The starting design is an 87-residue minibinder that lays its first two helices, and the loop between them, against its target, the essential recombination function protein.

Target sequence: MAFDLSNYETVADRIQKFWKTWPQGRIITEIKLINETEVVVQASIYTDREDMRPASVDWAHETRGSSHINRASFLENCASSAIGRGLATLGLSTSKNRPSREEMIKATRESRNYIEEASEAAANKDLETLRTIYNTALKSQVDNDVLEAIKGLADSIKAN

Starting binder sequence: MKKIDQPFTEEDYKKLFKKILGFIVEKRIVLVKENFEKLQKIFNKMKEVVKKGQTKAVLEEAILKAAKKFDPELQEFLKKYFEELRQ

Predicted starting complex, target first:
């Protein structure tokens, strides 16, 4: 059966469209796990390469199953999937970006950044950083859902 | 007939495209606009070879220089790919 090149062109095309929107961005991939049976690849996508925090992070997980697939084959599949998922997370931004909507998308990204920062601080059990993030988010007048999410992360650390 | 003298098919394109992405992950190459443009040229040349029904030998000539401009280690990776096709 004929192979549909548009599927592989879609990942490469998404990457090209990414740089049309954010010419100063970067894409980093990392192997998080690799052994005889599975691989995990993380894709971190920065809309500005000078940002210390990515705008999107996503992961792909491939398992070998019972087939005779060599390790390079499922790493290759996993790499393609991780990049595609990271770009798809930005997909609402890329397909609907307009000058008048960019302020709404910017506000949404700011909310995601607070939650991502809070999640990282929570993983490190850093209550002081969580308090700082909460206060900064409060001063920025983010949605109440964001404030409640940060508070919930802090509460989970205190309970442990 | 040696595999290198056989046509580079859509299936071959899929496999090589994925191998190049695997190389990028393994070598921890950070993708930025400038180096991806070089990589896209490699992919475009691969697509042209498929569309024209050309051989893997023609593909080798079409992409090795572009691969070096992207990353000399990618060129070496691709040289090994093509050498296996000559056996």
């Amino acid at each position: 059966m004929a192979f549909d090149l548009s599927n592989y062109e879609t990942v490469a095309d998404r990457i090209q469209k990414f740089w049309k929107t954010w010419p100063q961005g970067r894409i980093i991939t990392e192997i998080k796990l690799i052994n005889e049976t599975e691989v995990v690849v993380q894709a971190s996508i920065y809309t500005d390469r000078e940002d210390m925090r990515p705008a999107s992070v996503d992961w792909a997980h491939e398992t070998r199953g019972s087939s005779h697939i060599n390790r390079a084959s499922f790493l290759e599949n996993c790499a393609s999937s991780a990049i595609g998922r990271g770009l798809a997370t930005l997909g609402l931004s890329t397909s609907k970006n307009r000058p008048s909507r960019e302020e709404m998308i910017k506000a949404t990204r700011e909310s995601r950044n607070y939650i991502e920062e809070a999640s990282e601080a929570a993983a490190n059990k850093d209550l002081e950083t969580l308090r700082t993030i909460y206060n900064t988010a409060l001063k920025s007048q983010v949605d109440n859902d964001v404030l409640e999410a940060i508070k919930g992360l802090a509460d989970s650390i205190k309970a442990n | 007939m040696k595999k290198i003298d056989q046509p580079f098919t859509e299936e071959d394109y899929k496999k090589l495209f994925k191998k190049i992405l695997g190389f990028i992950v393994e070598k921890r190459i950070v993708l930025v606009k400038e180096n991806f443009e070089k990589l896209q040229k490699i992919f475009n040349k691969m697509k042209e070879v498929v569309k024209k029904g050309q051989t893997k030998a023609v593909l080798e000539e079409a992409i090795l220089k572009a691969a070096k401009k992207f990353d000399p280690e990618l060129q070496e990776f691709l040289k090994k790919y093509f050498e296996e096709l000559r056996q």

The binder's first helix runs from the target's N-terminal stretch to the target helix bearing Glu76 and Ser80. Its loop follows a target strand, where binder Leu31 makes a backbone hydrogen bond with target Ile27. From the second helix, Phe36 rests against target Ala12, Ile15, Gln16 and Trp19.

All structures and outcomes here are computed predictions, not measurements, and real binding may differ. Each step is compared with the best design so far, called the reference.

## Step 1: Positions 25 and 30

Does Val25Ala + Val30Glu compromise binding relative to the starting design? No, the pair is a predicted improvement and becomes the reference.

In the first helix, the smaller Ala25 only grazes target Thr29, Ile31, Leu75 and Ala79, where valine packed. In the loop, Glu30 keeps valine's contacts with target Arg26 and Ile28 and adds a salt bridge to that arginine. Binder Arg28 also pairs with the target's own Glu30. Charge pairing plausibly helps, though neither mutation is tested alone.

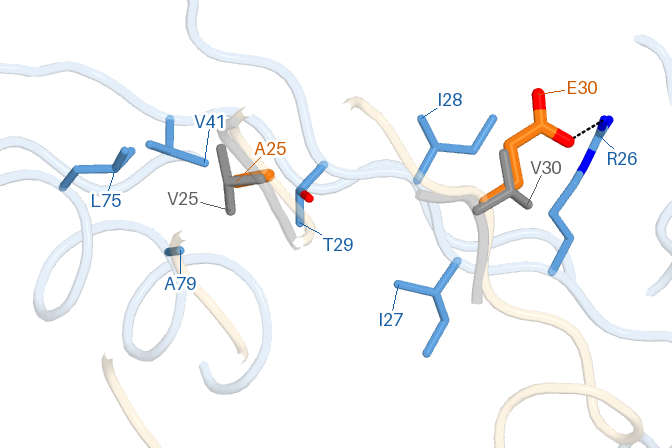
Val25Ala + Val30Glu near target Arg26, Ile28, Thr29 and Leu75, with old side chains gray, new ones orange and target residues blue. Throughout, dashed lines are the polar contacts of just the one model drawn; the description keeps to bonds found in a majority of the models.

## Step 2: Position 26

Does the Glu26Met variant lose affinity for the target? No, it gains predicted affinity and is carried forward.

This first-helix glutamate lay against target Ile31, whereas methionine brushes target Ile31 and Leu75. With such light contact, the benefit may come from removing a charge beside a hydrophobic patch.

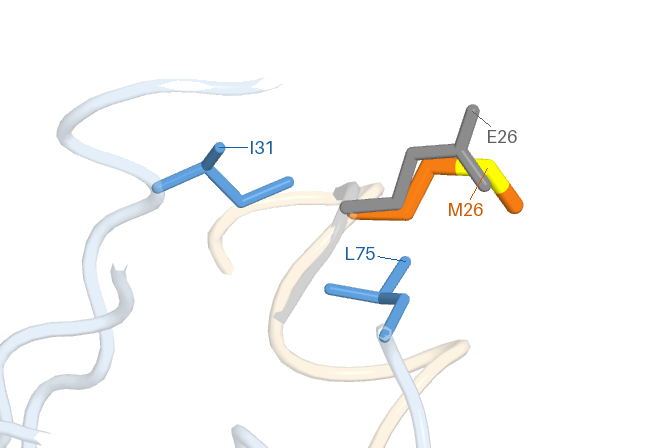
Glu26Met beside target Ile31 and Leu75.

## Step 3: Position 33

Does Lys33Leu render the binder less effective at binding the target? Yes, it is predicted to be far less effective, so the reference stands.

The loop's lysine lay against target Trp19 and Pro23. With leucine, the binder cannot be placed reliably, leaving no new contacts to interpret. A branched hydrophobic side chain may suit this part of the loop poorly.

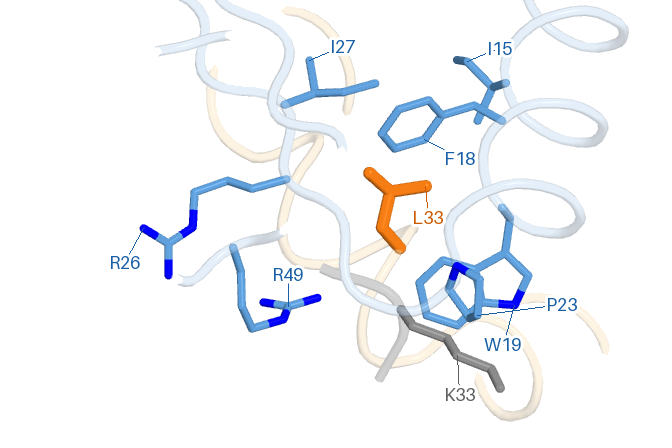
Lys33Leu near target Trp19, Pro23 and Arg49.

## Step 4: Position 34

Suppose someone swapped in Glu34Ala. Would that be an upgrade for binding? No, it is a large predicted downgrade, and glutamate stays.

Glu34, at the start of the second helix, formed a salt bridge with target Arg49. Alanine cannot do so, and the variant has no dependable bound arrangement. The loss could reflect the missing charge or an effect on the helix, since glutamate often stabilizes a helix's first turn.

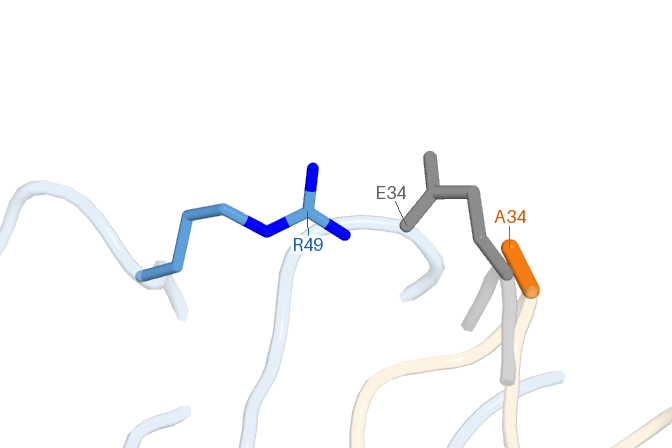
Glu34Ala beside target Arg49.

## Step 5: Position 21

Does Leu21Met reduce how well the binder holds onto the target? Yes, the modelled hold is reduced, and leucine is retained.

From the first helix, Leu21 sits against target Ser80 and Ile83. Methionine skims those residues along with target Ile15 and Ala79. Compact leucine probably fits this spot more snugly than a longer, flexible chain.

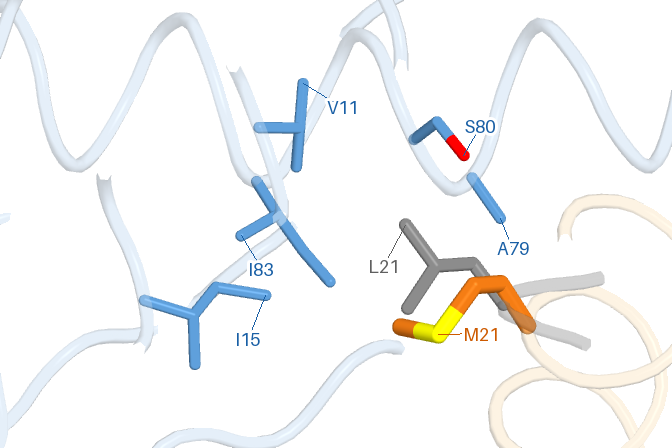
Leu21Met among target Ile15, Ala79, Ser80 and Ile83.

## Step 6: Position 36

Does Phe36Met compromise binding relative to the reference? No, computed binding improves, and the mutation is kept.

Both side chains reach from the second helix to target Ile15 and Trp19, but binder Leu31 now also nestles against target Ile27. Here methionine's flexibility may help, letting the neighbouring loop settle more closely than the rigid ring allowed.

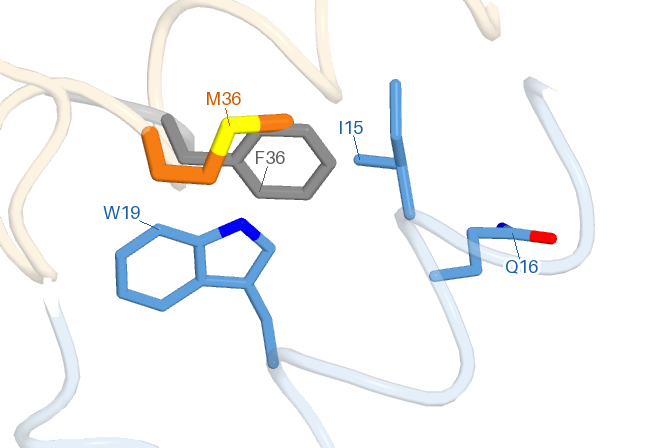
Phe36Met beside target Ile15, Gln16 and Trp19.

## Step 7: Positions 28 and 30

Does the Arg28Asn + Glu30Leu variant lose affinity? Yes, predicted affinity falls sharply, and neither mutation is kept.

In the reference loop, Arg28 pairs with target Glu30, while binder Glu30 pairs with target Arg26. The neutral replacements cannot form salt bridges, and no trustworthy complex emerges. Lost charge complementarity is a likely cause, although the mutations' effects cannot be separated.

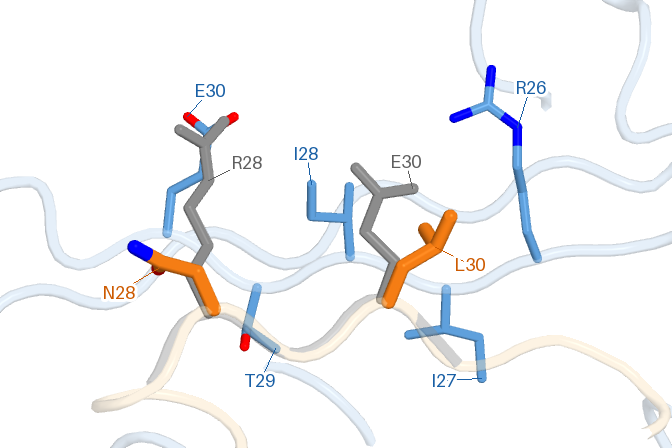
Arg28Asn + Glu30Leu along target residues Arg26 to Glu30.

## Step 8: Position 10

Does Glu10Gln make the binder less effective? No, it is expected to bind more effectively, and this becomes the reference.

By this stage, neither residue at this first-helix position touches the target consistently. The mutation removes a negative charge, but the contacts do not explain the gain.

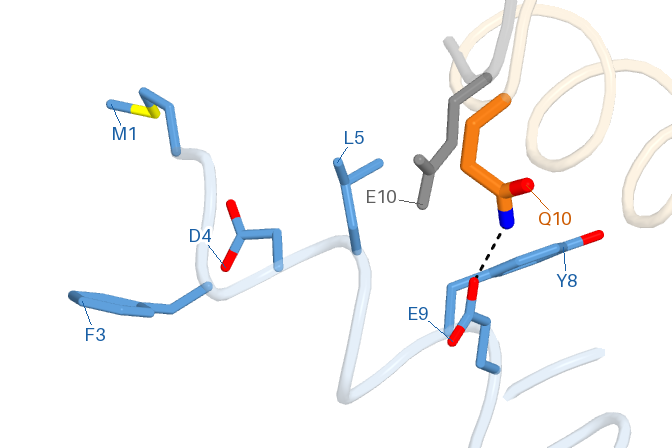
Glu10Gln with target Phe3, Asp4, Leu5 and Glu9.

## Step 9: Positions 33 and 40

Suppose someone swapped in Lys33Gly + Gln40Leu. Would that be an upgrade? Yes, it is a predicted upgrade, and both mutations carry forward.

In the second helix, Gln40 only grazed target Gln16, whereas leucine settles against target Ile15, Gln16 and Trp19. In the loop, Lys33 had only light contacts by now, as does glycine. Binder Phe17, Leu21 and Met36 gain packing with target Thr10, Ile15 and Phe18, respectively. Binder Glu34 loses its salt bridge to target Arg49, so that bridge appears dispensable here. Better hydrophobic coverage, a more pliable loop or both could account for the gain.

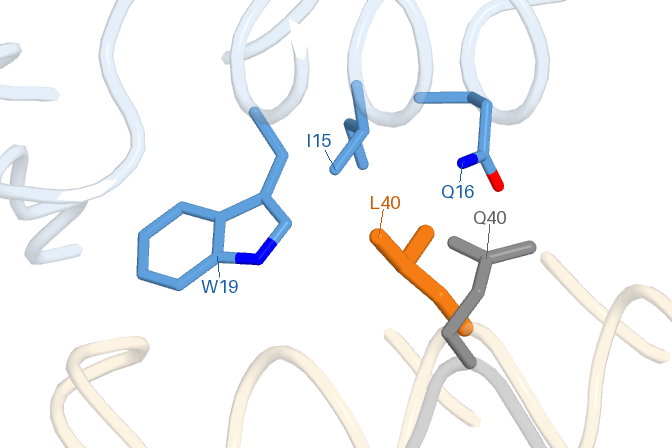
Gln40Leu beside target Ile15, Gln16 and Trp19.

## Step 10: Positions 30 and 40

Does Glu30Ile + Leu40Phe loosen the binder's hold? Yes, the predicted hold is much weaker, so the reference is unchanged.

Ile30 still lies against target Arg26 and Ile28 but gives up the salt bridge. Phe40 meets the same target residues as leucine, while binder Met36 loses contact with target Ile15. The missing charge, crowding by the larger ring or both may be responsible.

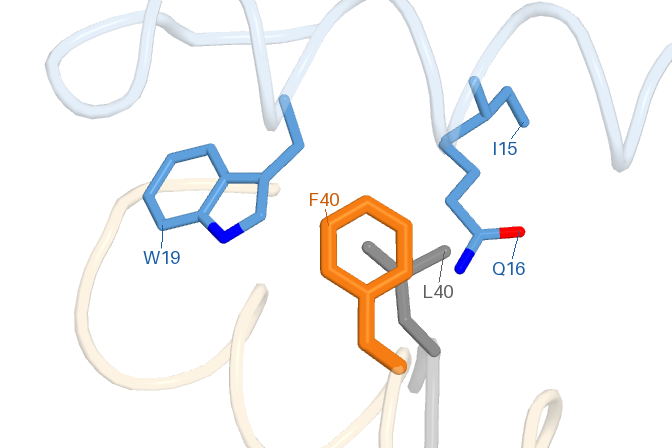
Leu40Phe beside target Ile15, Gln16 and Trp19.

## Step 11: Positions 31 and 44

Does Leu31Val + Asn44Gln compromise binding? Yes, predicted binding suffers greatly, and the pair is dropped.

The loop's Leu31 both hydrogen-bonded to and leaned on target Ile27, while Asn44 in the second helix merely brushed target Gln16. The variant's placement is too uncertain to read. Shorter, beta-branched valine may fit the strand poorly, but Gln44 could also contribute.

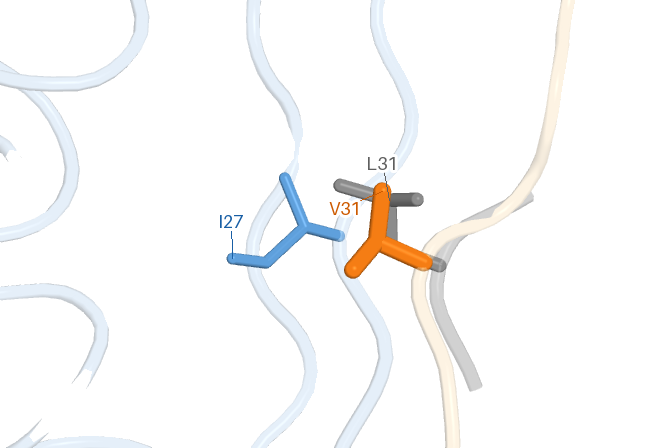
Leu31Val beside target Ile27.

## Step 12: Position 75

Does the Gln75Glu variant lose affinity? No, predicted affinity is roughly preserved, and the reference keeps glutamine.

Position 75 lies in the binder's fourth helix, where neither side chain makes lasting contact with the target. That probably explains why the added charge matters little.

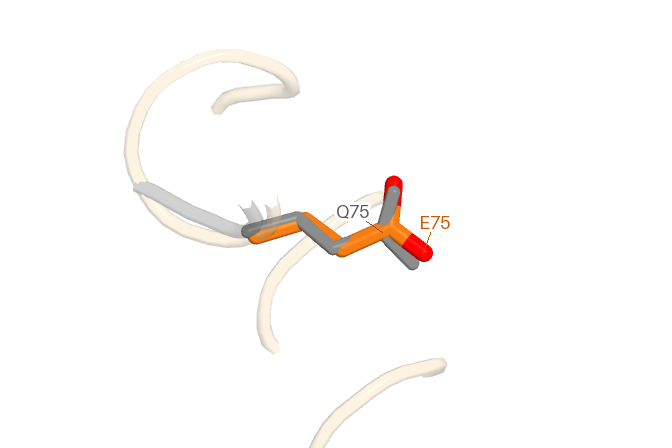
Gln75Glu, with no target residue near enough to be drawn.

## Step 13: Position 32

Does Val32Leu render the binder less effective? Yes, it is modelled as less effective, and valine remains.

Both loop residues rest on target Arg26 and Arg49. Elsewhere, binder Glu37 gains a hydrogen bond to target Trp19 and binder Phe17 changes partners, while binder Lys18 and Leu21 lose packing with target Ser80 and Ile15, respectively. The extra bulk may nudge the first helix into a poorer position.

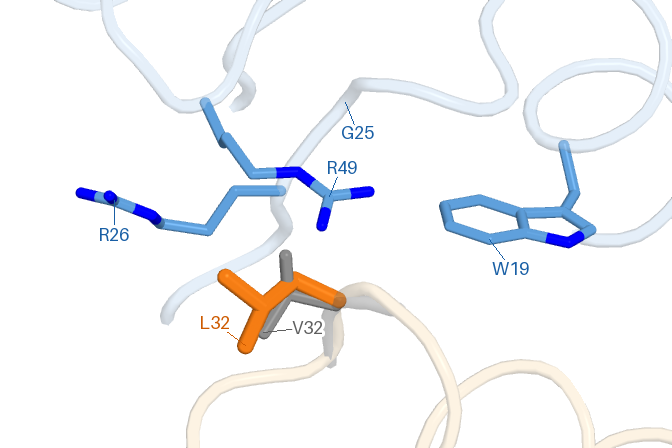
Val32Leu near target Trp19, Arg26 and Arg49.

## Step 14: Position 31

Suppose someone swapped in Leu31Trp. Would that be an upgrade? No, it is a steep predicted downgrade, so leucine stays.

Leucine fitted against target Ile27, but the tryptophan variant yields no reliable binding geometry. Its large ring may not fit where the two backbones must come close enough to hydrogen-bond.

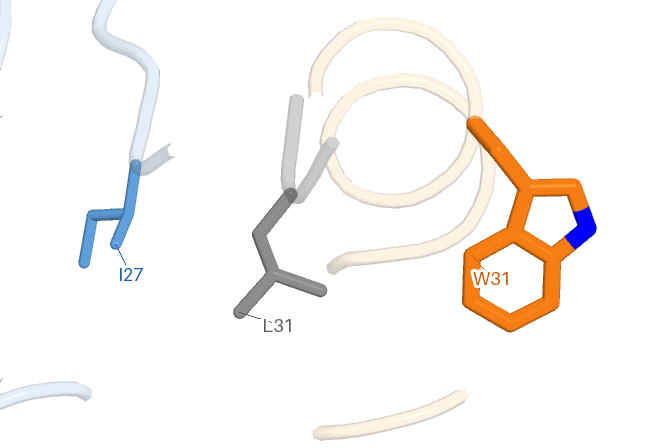
Leu31Trp beside target Ile27, with the variant laid onto the reference's pose.

## Step 15: Positions 19 and 40

Does Lys19Arg + Leu40Gln reduce how well the binder holds on? Yes, the computed hold is greatly reduced, and neither mutation is adopted.

In the first helix, Arg19 preserves lysine's packing and salt bridge with target Glu76. Gln40 keeps contact with target Gln16 but loses target Ile15 and Trp19, and binder Leu21 and Phe43 lose some packing too. This points toward lost hydrophobic coverage at position 40, without ruling out a cost from arginine.

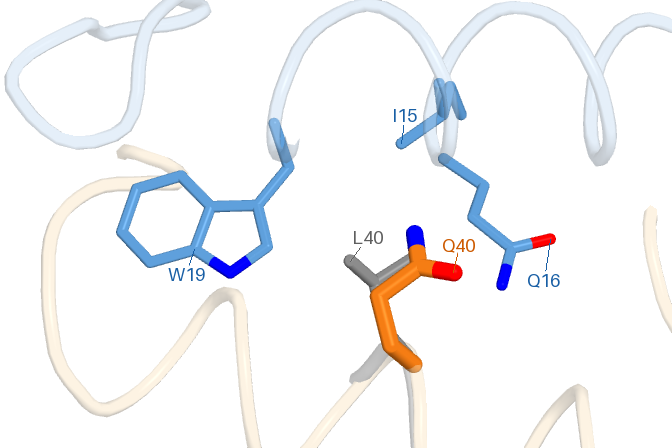
Leu40Gln beside target Ile15, Gln16 and Trp19.

## The resulting design

The best design overall comes from step 9 and is predicted to bind far better than the start. It carries Glu10Gln + Val25Ala + Glu26Met + Val30Glu + Lys33Gly + Phe36Met + Gln40Leu.

Final binder sequence: MKKIDQPFTQEDYKKLFKKILGFIAMKRIELVGENMEKLLKIFNKMKEVVKKGQTKAVLEEAILKAAKKFDPELQEFLKKYFEELRQ

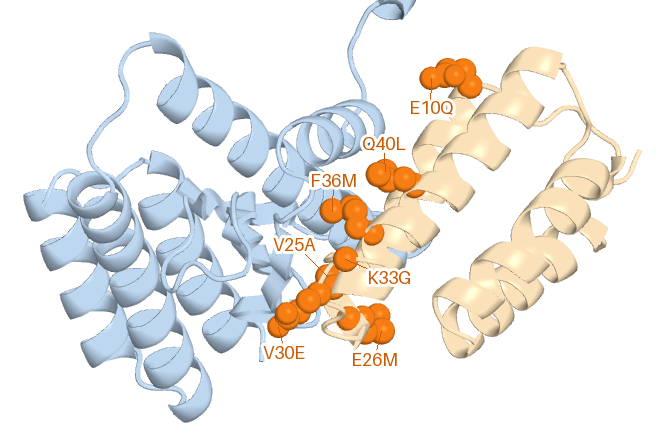
The whole final complex, with the target pale blue, the binder pale orange and side chains that differ from the start shown as orange spheres.

The predictions favor medium-sized hydrophobic side chains over the target patch around Ile15 and Trp19, supplied by binder Met36 and Leu40. In the first helix, they favor Leu21 against target Ile15, Ser80 and Ile83, and methionine over glutamate at position 26, while Lys19 pairs with target Glu76.

Along the target strand, the favored binder loop offers an acidic Glu30 to target Arg26, fits Leu31 against target Ile27 with a backbone hydrogen bond, and stays compact at Val32 and Gly33. Binder Arg28 and Glu34 are worth retaining, although their earlier salt bridges are absent from the final interface.

In the binder, the predictions argue against methionine at 21, tryptophan at 31, leucine at 32 or 33, and alanine at 34. More tentatively, because these mutations came in pairs, they disfavor hydrophobic residues at 30, valine at 31, and phenylalanine or glutamine at 40.